The target is a pyridoxamine 5'-phosphate oxidase family protein from Nocardioides, possibly a single domain of it. Its binding site spans several strands, the adjoining loops and one face of a short helix.

Target sequence: MDRTDRGQLVDLPVEECWQLLTTAPVGRIAWSTTGGPVVVPVNFVVDGRTIKIRTAAYSAMVQKADVERVAFQVDRIDEATHTGWSVLARGRAEVRYGEREDEAGPQPWPRGPRSATVVIDVDEITGRWLNPSEH

Starting minibinder: SIPELKAELERLIKAQYKKFKEFKELVAELRRLEAEAARNGLSPEIKAKIEKVAAEIHEAPMMLPKYMDMIIEVKAEIARAEAEASGVGHHH

Structure prediction before any mutation:
């Protein structure tokens, strides 16, 4: 429990967390390794209660994420005022190779035909809106 | 003018904070209504109140990011105006 709730924070209801995720193009996926946690920025889309990340099949993310519960975080915070929001989703990641219905359009990168989709089945989502006045 | 832009920035920051306080109060009210429903059952009256508050809550997350966009743009405009004012005779 953190003590930053000085009337300048509000916990977001679940529906609002999902809504805010759809307004940002970049998030961060995190997973554990034997060398410690790893965090990488990714483009993503929301599909129901899942988060989908298209990437190269040979990336470190694909080689590591297909086993474990992961965290996914998105925020939008103004640097000067520190006003904004942050959403944290947790769930089990699964890697799917090849084509799916949501892969009919252009690929996000120009590498070869092989692609992978990291699918996060979200089972926990939390978020906060921050509106600090002077700190 | 730079003073007018700074006044607009202040107005936007205050408006965003006011909307945030309204949102915070709505979330608190929703939590109170949900607790009441858990204790006393979900009567039609409580259900209607929950639905009304939930609809109002939905509006606020849409408005708060819009204020962020406006604030960011006004700050960028101030920075451009200040650079022009300071660089009028010394532009490089």

Structures and effects on binding all came from computation, and none was measured. The binder met the target with two helices. Each variant was built on the best design so far, called the template, and compared with it. All changes were to the binder.

Carrying Phe20Gln, the complex was predicted to be far less stable than the template. Phe20, on the first helix, had rested against target residues Gly7 through Val10, Trp129 and Asn131. With glutamine, no reliable binding arrangement emerged, suggesting that a flexible polar side chain could not replace the broad nonpolar ring.

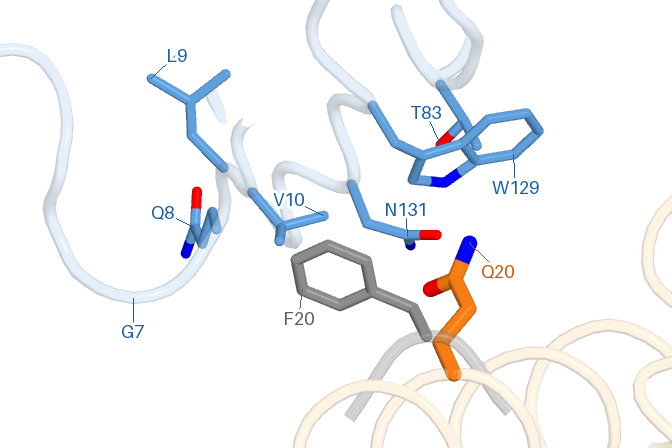
Phe20Gln overlaid on the template's pose near target Gly7 to Val10, Trp129 and Asn131, with the old side chain gray, the new one orange and target residues blue. Only one of the repeated predictions is pictured each time, with dashes for its possible hydrogen bonds; the discussion ignores those that don't recur across predictions.

With Tyr17Lys/His58Lys, predicted affinity fell. Tyr17 had only grazed target Gly7 and Asn131, while His58, on the second helix, had hydrogen-bonded to target Gln19. The variant could not be placed with confidence, and neither lysine could be blamed individually.

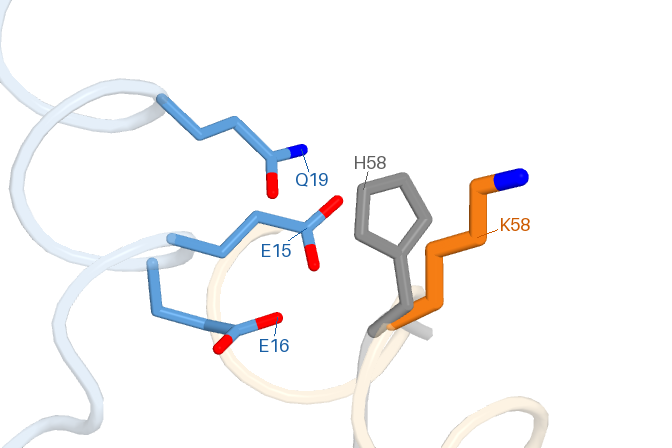
His58Lys overlaid on the template's pose, beside target Glu15, Glu16 and Gln19.

Next came Ile13Leu/Lys75Arg, which helped modelled binding. Leu13 brushed target Thr81 and His135, where isoleucine had made no lasting contact. Arg75 kept the lysine's salt bridge to target Asp78 and also lay against Ala80, although binder Met68 lost touch with target Ile77. Arginine's flat charged group can pair and pack at once, but the changes were not tested separately. This variant became the template.

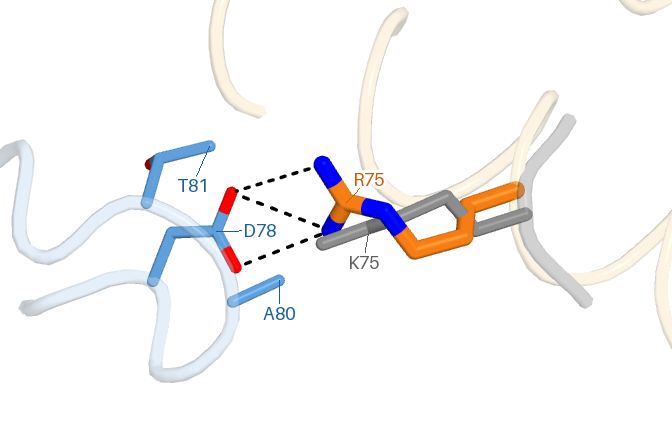
Lys75Arg beside target Asp78, Ala80 and Thr81.

The complex bearing His58Tyr appeared far less stable in the model. In this template, His58 lay against target Glu15 and hydrogen-bonded to Glu16, whereas tyrosine barely reached Glu16. The longer ring probably could not put its hydroxyl where histidine had offered a nitrogen.

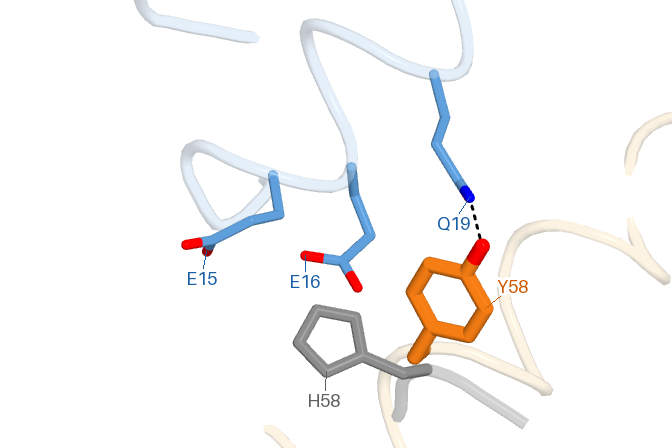
His58Tyr near target Glu15, Glu16 and Gln19.

Under Phe20Gln/Lys24Trp, computed affinity dropped sharply. Phe20 had covered its broad patch, with Lys24 leaning on target Val10 one helical turn away, and the variant had no dependable pose. Phe20Gln had been similarly damaging alone, so this showed only that tryptophan did not rescue it.

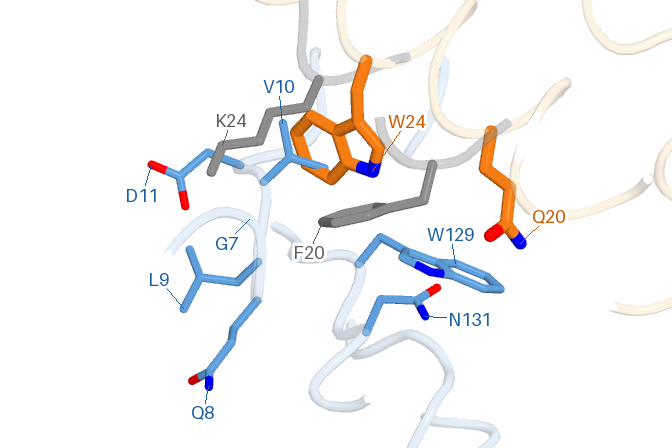
Phe20Gln/Lys24Trp overlaid on the template's pose, near target Gly7 to Asp11, Trp129 and Asn131.

Then came Pro65Ile, which greatly helped predicted binding. Proline had touched target Trp129, and isoleucine kept that contact while reaching Thr23. Binder Pro61 gained target Leu20, and a backbone hydrogen bond linked binder His58 with target Gln19, though binder Met68 left target Asp78. Isoleucine plausibly filled this nonpolar spot better, and it also restored the backbone NH that proline lacks within a helix. This became the template.

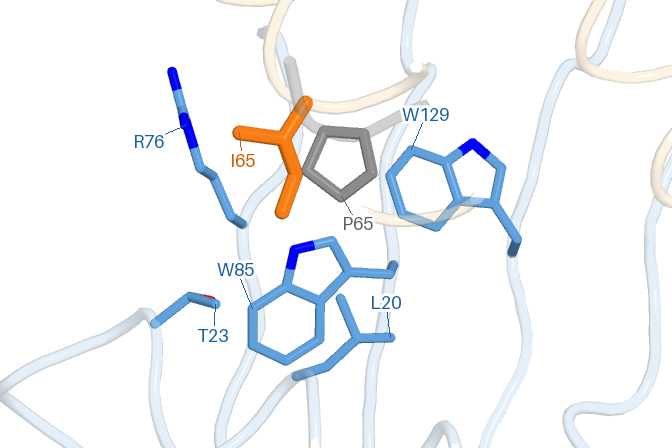
Pro65Ile among target Leu20, Thr23, Arg76, Trp85 and Trp129.

With Phe20Gln/Leu64Phe, the modelled complex was far less stable. Both original side chains had pressed on target Trp129, one from each helix, and the variant found no convincing placement. A new ring at 64 did not make up for the one removed at 20, and its own effect remained unknown.

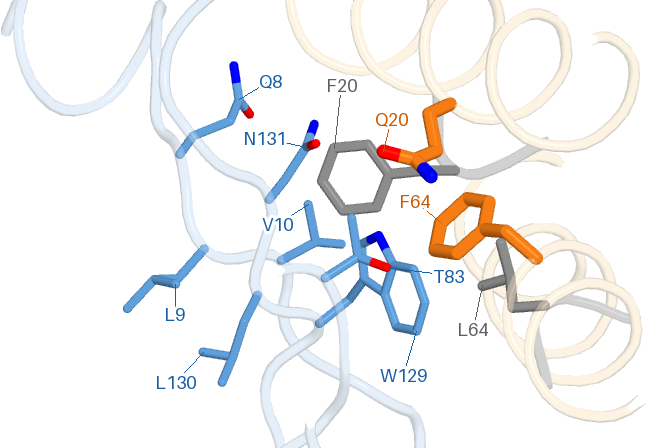
Phe20Gln/Leu64Phe with target Gln8 to Val10 and Trp129 to Asn131.

When the binder took Leu64Val/Ile72Met, its predicted affinity fell steeply. Val64 still touched target Trp129, but binder Ile65 and Met68 lost that residue, even as Phe23 gained it. Position 72 went from grazing target Arg76 and Asp78 to grazing only Arg76. The shorter, branched valine may have unsettled packing around the tryptophan, although methionine could have contributed.

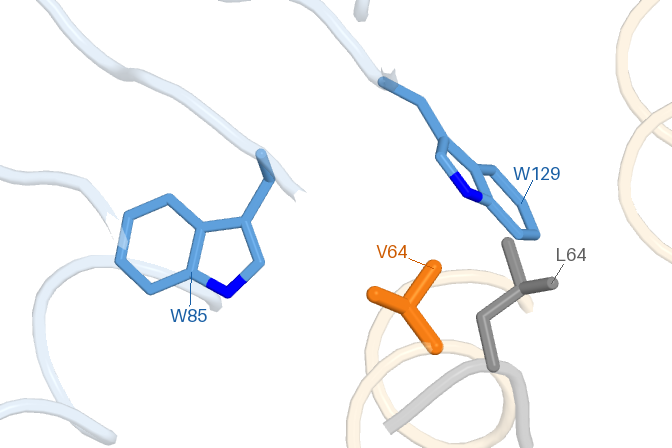
Leu64Val beside target Trp85 and Trp129.

Pro61Leu left computed binding about the same. Leucine kept target Glu16 and Leu20, gave up Gln19, and reached Leu12 and Trp129. Elsewhere, contacts came and went, with binder Phe20 losing target Leu9, for example. The gains and losses may have cancelled, and the template was kept.

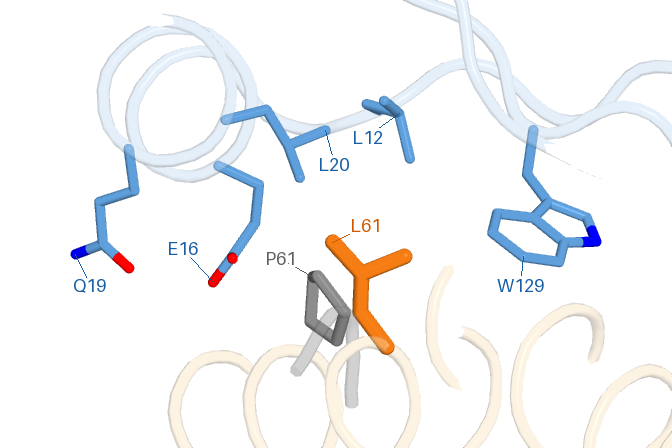
Pro61Leu among target Leu12, Glu16, Gln19, Leu20 and Trp129.

Carrying Val88Glu, the complex was predicted to be about as stable as the template. Neither side chain made a lasting target contact from this position near the binder's C-terminus, which likely explained why the added charge mattered little.

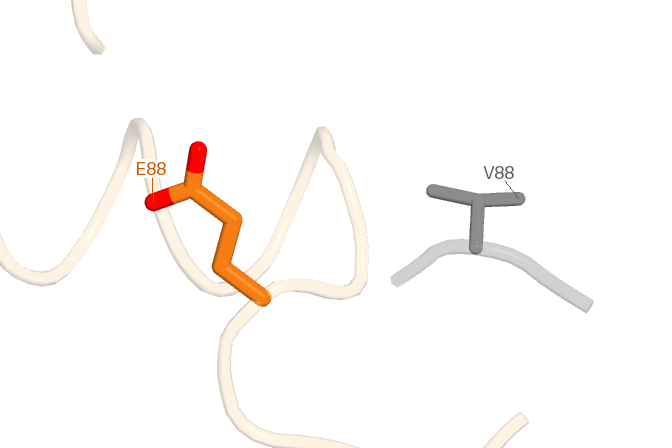
Val88Glu with the old binder overlaid on the new pose, and no target residue near enough to draw.

With Lys24Gln, expected affinity held steady. Glutamine kept the lysine's contact with target Val10 and added a hydrogen bond to the backbone of Leu9. Such a bond can merely replace one made with water, which may be why it brought no clear gain. The template retained lysine.

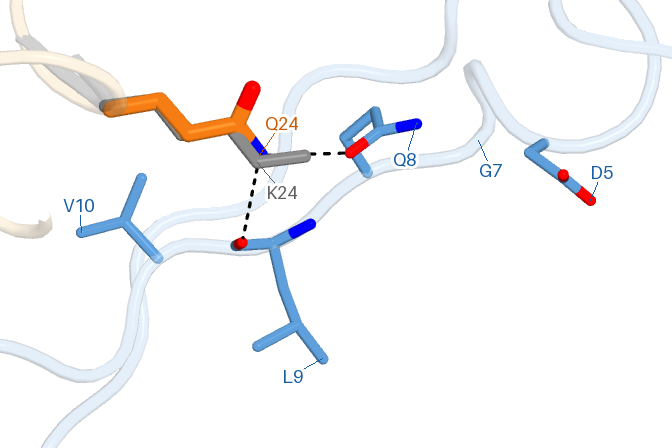
Lys24Gln near target Asp5 and Gly7 to Val10.

The pair Pro61Ser/Ile65Gly hurt predicted binding. Ser61 hydrogen-bonded to target Glu16 but gave up Gln19 and Leu20. Gly65 only skimmed target Arg76 and Trp129, where isoleucine had sat against Thr23 and Trp129. Both changes removed nonpolar surface, and glycine tends to loosen helices, so either could have been responsible.

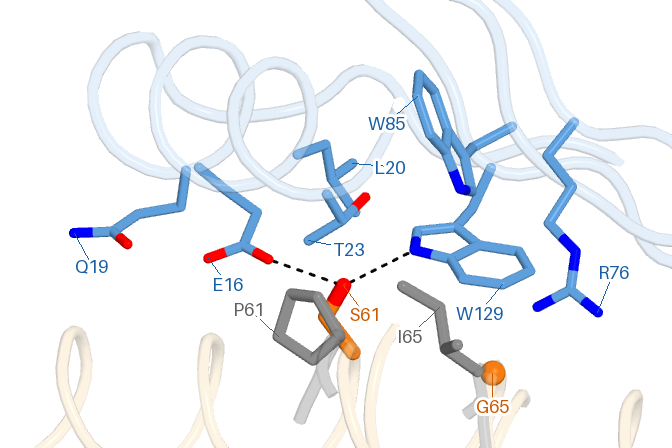
Pro61Ser/Ile65Gly facing target Glu16, Gln19, Leu20, Thr23, Arg76 and Trp129.

The complex containing Glu10Gln/Ile65His appeared less stable by calculation. Binder position 10 made no persistent contact either way. His65 kept target Thr23 and hydrogen-bonded to Arg76 but left Trp129, while binder Met68 lost target Gly84 and Trp129. The lost packing on the tryptophan was the likelier cause.

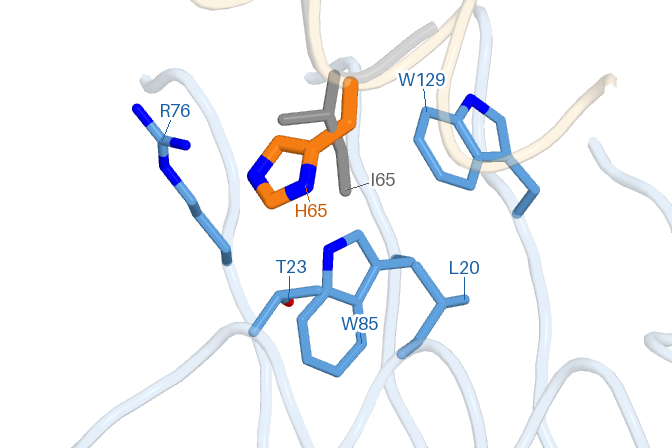
Ile65His among target Leu20, Thr23, Arg76, Trp85 and Trp129.

Through Asp69Gly, predicted affinity fell heavily. Asp69 had formed a salt bridge with target Arg76, and without it the binder's position became uncertain. Glycine both removed the charge and probably weakened the second helix, two effects this variant could not separate.

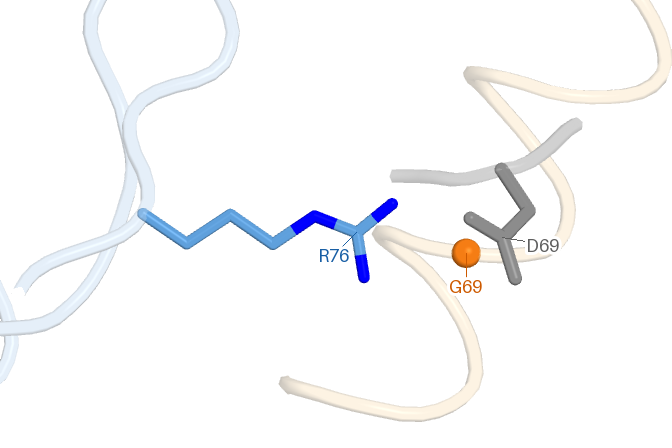
Asp69Gly with target Arg76.

Glu10Gln/Leu13Met made little difference to modelled binding, and the template stayed. Binder position 10 again had no stable target contact, and methionine brushed target Thr81 just as leucine had. This tolerance supported the inference that histidine at 65 had caused the earlier loss.

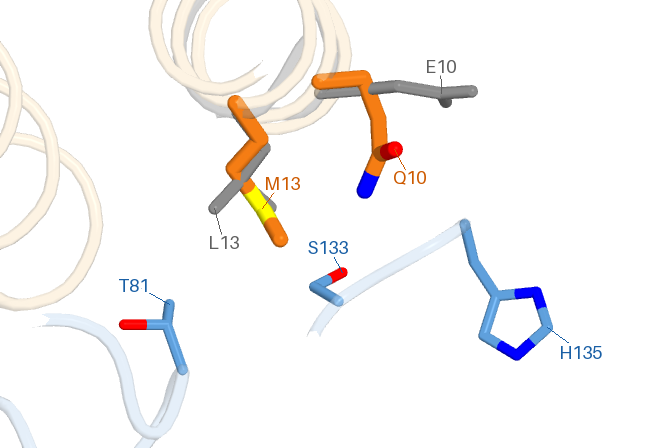
Glu10Gln/Leu13Met with target Thr81, Ser133 and His135.

Carrying Tyr17Asp/Ile65Gln, the complex was computed to be less stable. Asp17 traded the tyrosine's packing on target Ser133 for a hydrogen bond to Asn131. Gln65 hydrogen-bonded to target Thr23 and Trp85 but no longer lay against Trp129. The new polar bonds apparently did not repay the lost packing, though each change's share was unclear.

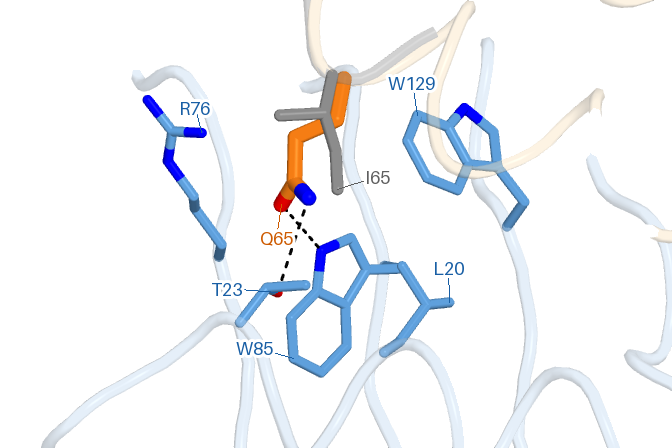
Ile65Gln among target Leu20, Thr23, Arg76, Trp85 and Trp129.

With Phe23Met/Pro61Leu, predicted affinity rose. Met23 kept target Leu12 and exchanged Val10 for Trp129. Leu61 kept target Glu16 and Leu20 and exchanged Gln19 for Trp129, while binder Ile65 lost target Thr23. Because Pro61Leu alone had been neutral on this template, the gain pointed to methionine, by itself or in partnership with leucine. Its flexible chain may have fitted beside the tryptophan better than a rigid ring. Both changes were kept.

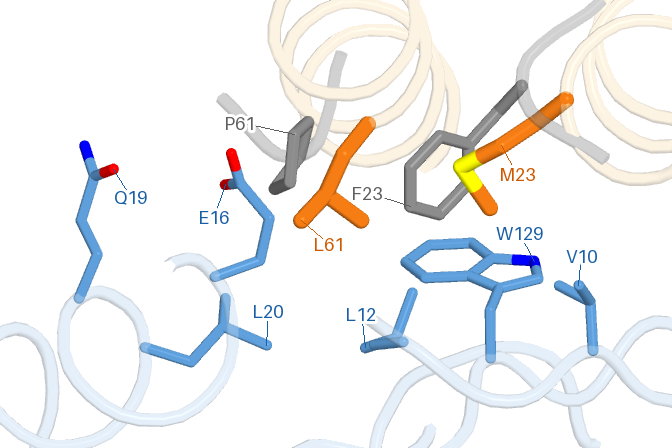
Phe23Met/Pro61Leu among target Val10, Leu12, Glu16, Gln19, Leu20 and Trp129.

That variant was the best overall. It carried Ile13Leu/Phe23Met/Pro61Leu/Pro65Ile/Lys75Arg, had a confidently modelled interface, and was predicted to bind far better than the starting design.

Final sequence: SIPELKAELERLLKAQYKKFKEMKELVAELRRLEAEAARNGLSPEIKAKIEKVAAEIHEALMMLIKYMDMIIEVRAEIARAEAEASGVGHHH

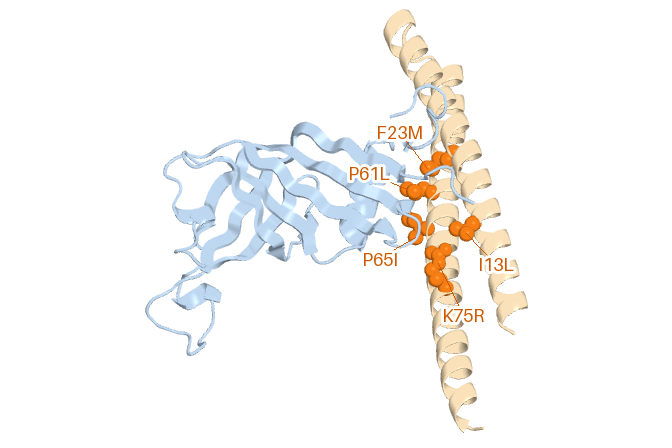
The whole final complex, with the target pale blue, the binder pale orange and side chains that differ from the start shown as orange spheres.

Above all, the predictions favored nonpolar packing around target Trp129, supplied by binder Phe20, Met23, Leu61, Leu64 and Ile65. Phenylalanine at 20 also covered target Gly7 through Val10, and isoleucine at 65 gave the largest gain. Around this core, they favored histidine at binder position 58 for target Glu16 and Gln19, aspartate at 69 for target Arg76, and a positive side chain at 75 for target Asp78, with arginine in the best design. Binder positions 10, 13, 24 and 88 tolerated some variation. The predictions argued against glutamine at 20, tyrosine at 58 and glycine at 69. Less directly, since those changes came in pairs, they disfavored shortening Leu64 or replacing Ile65 with glycine or a polar residue, even one that added hydrogen bonds.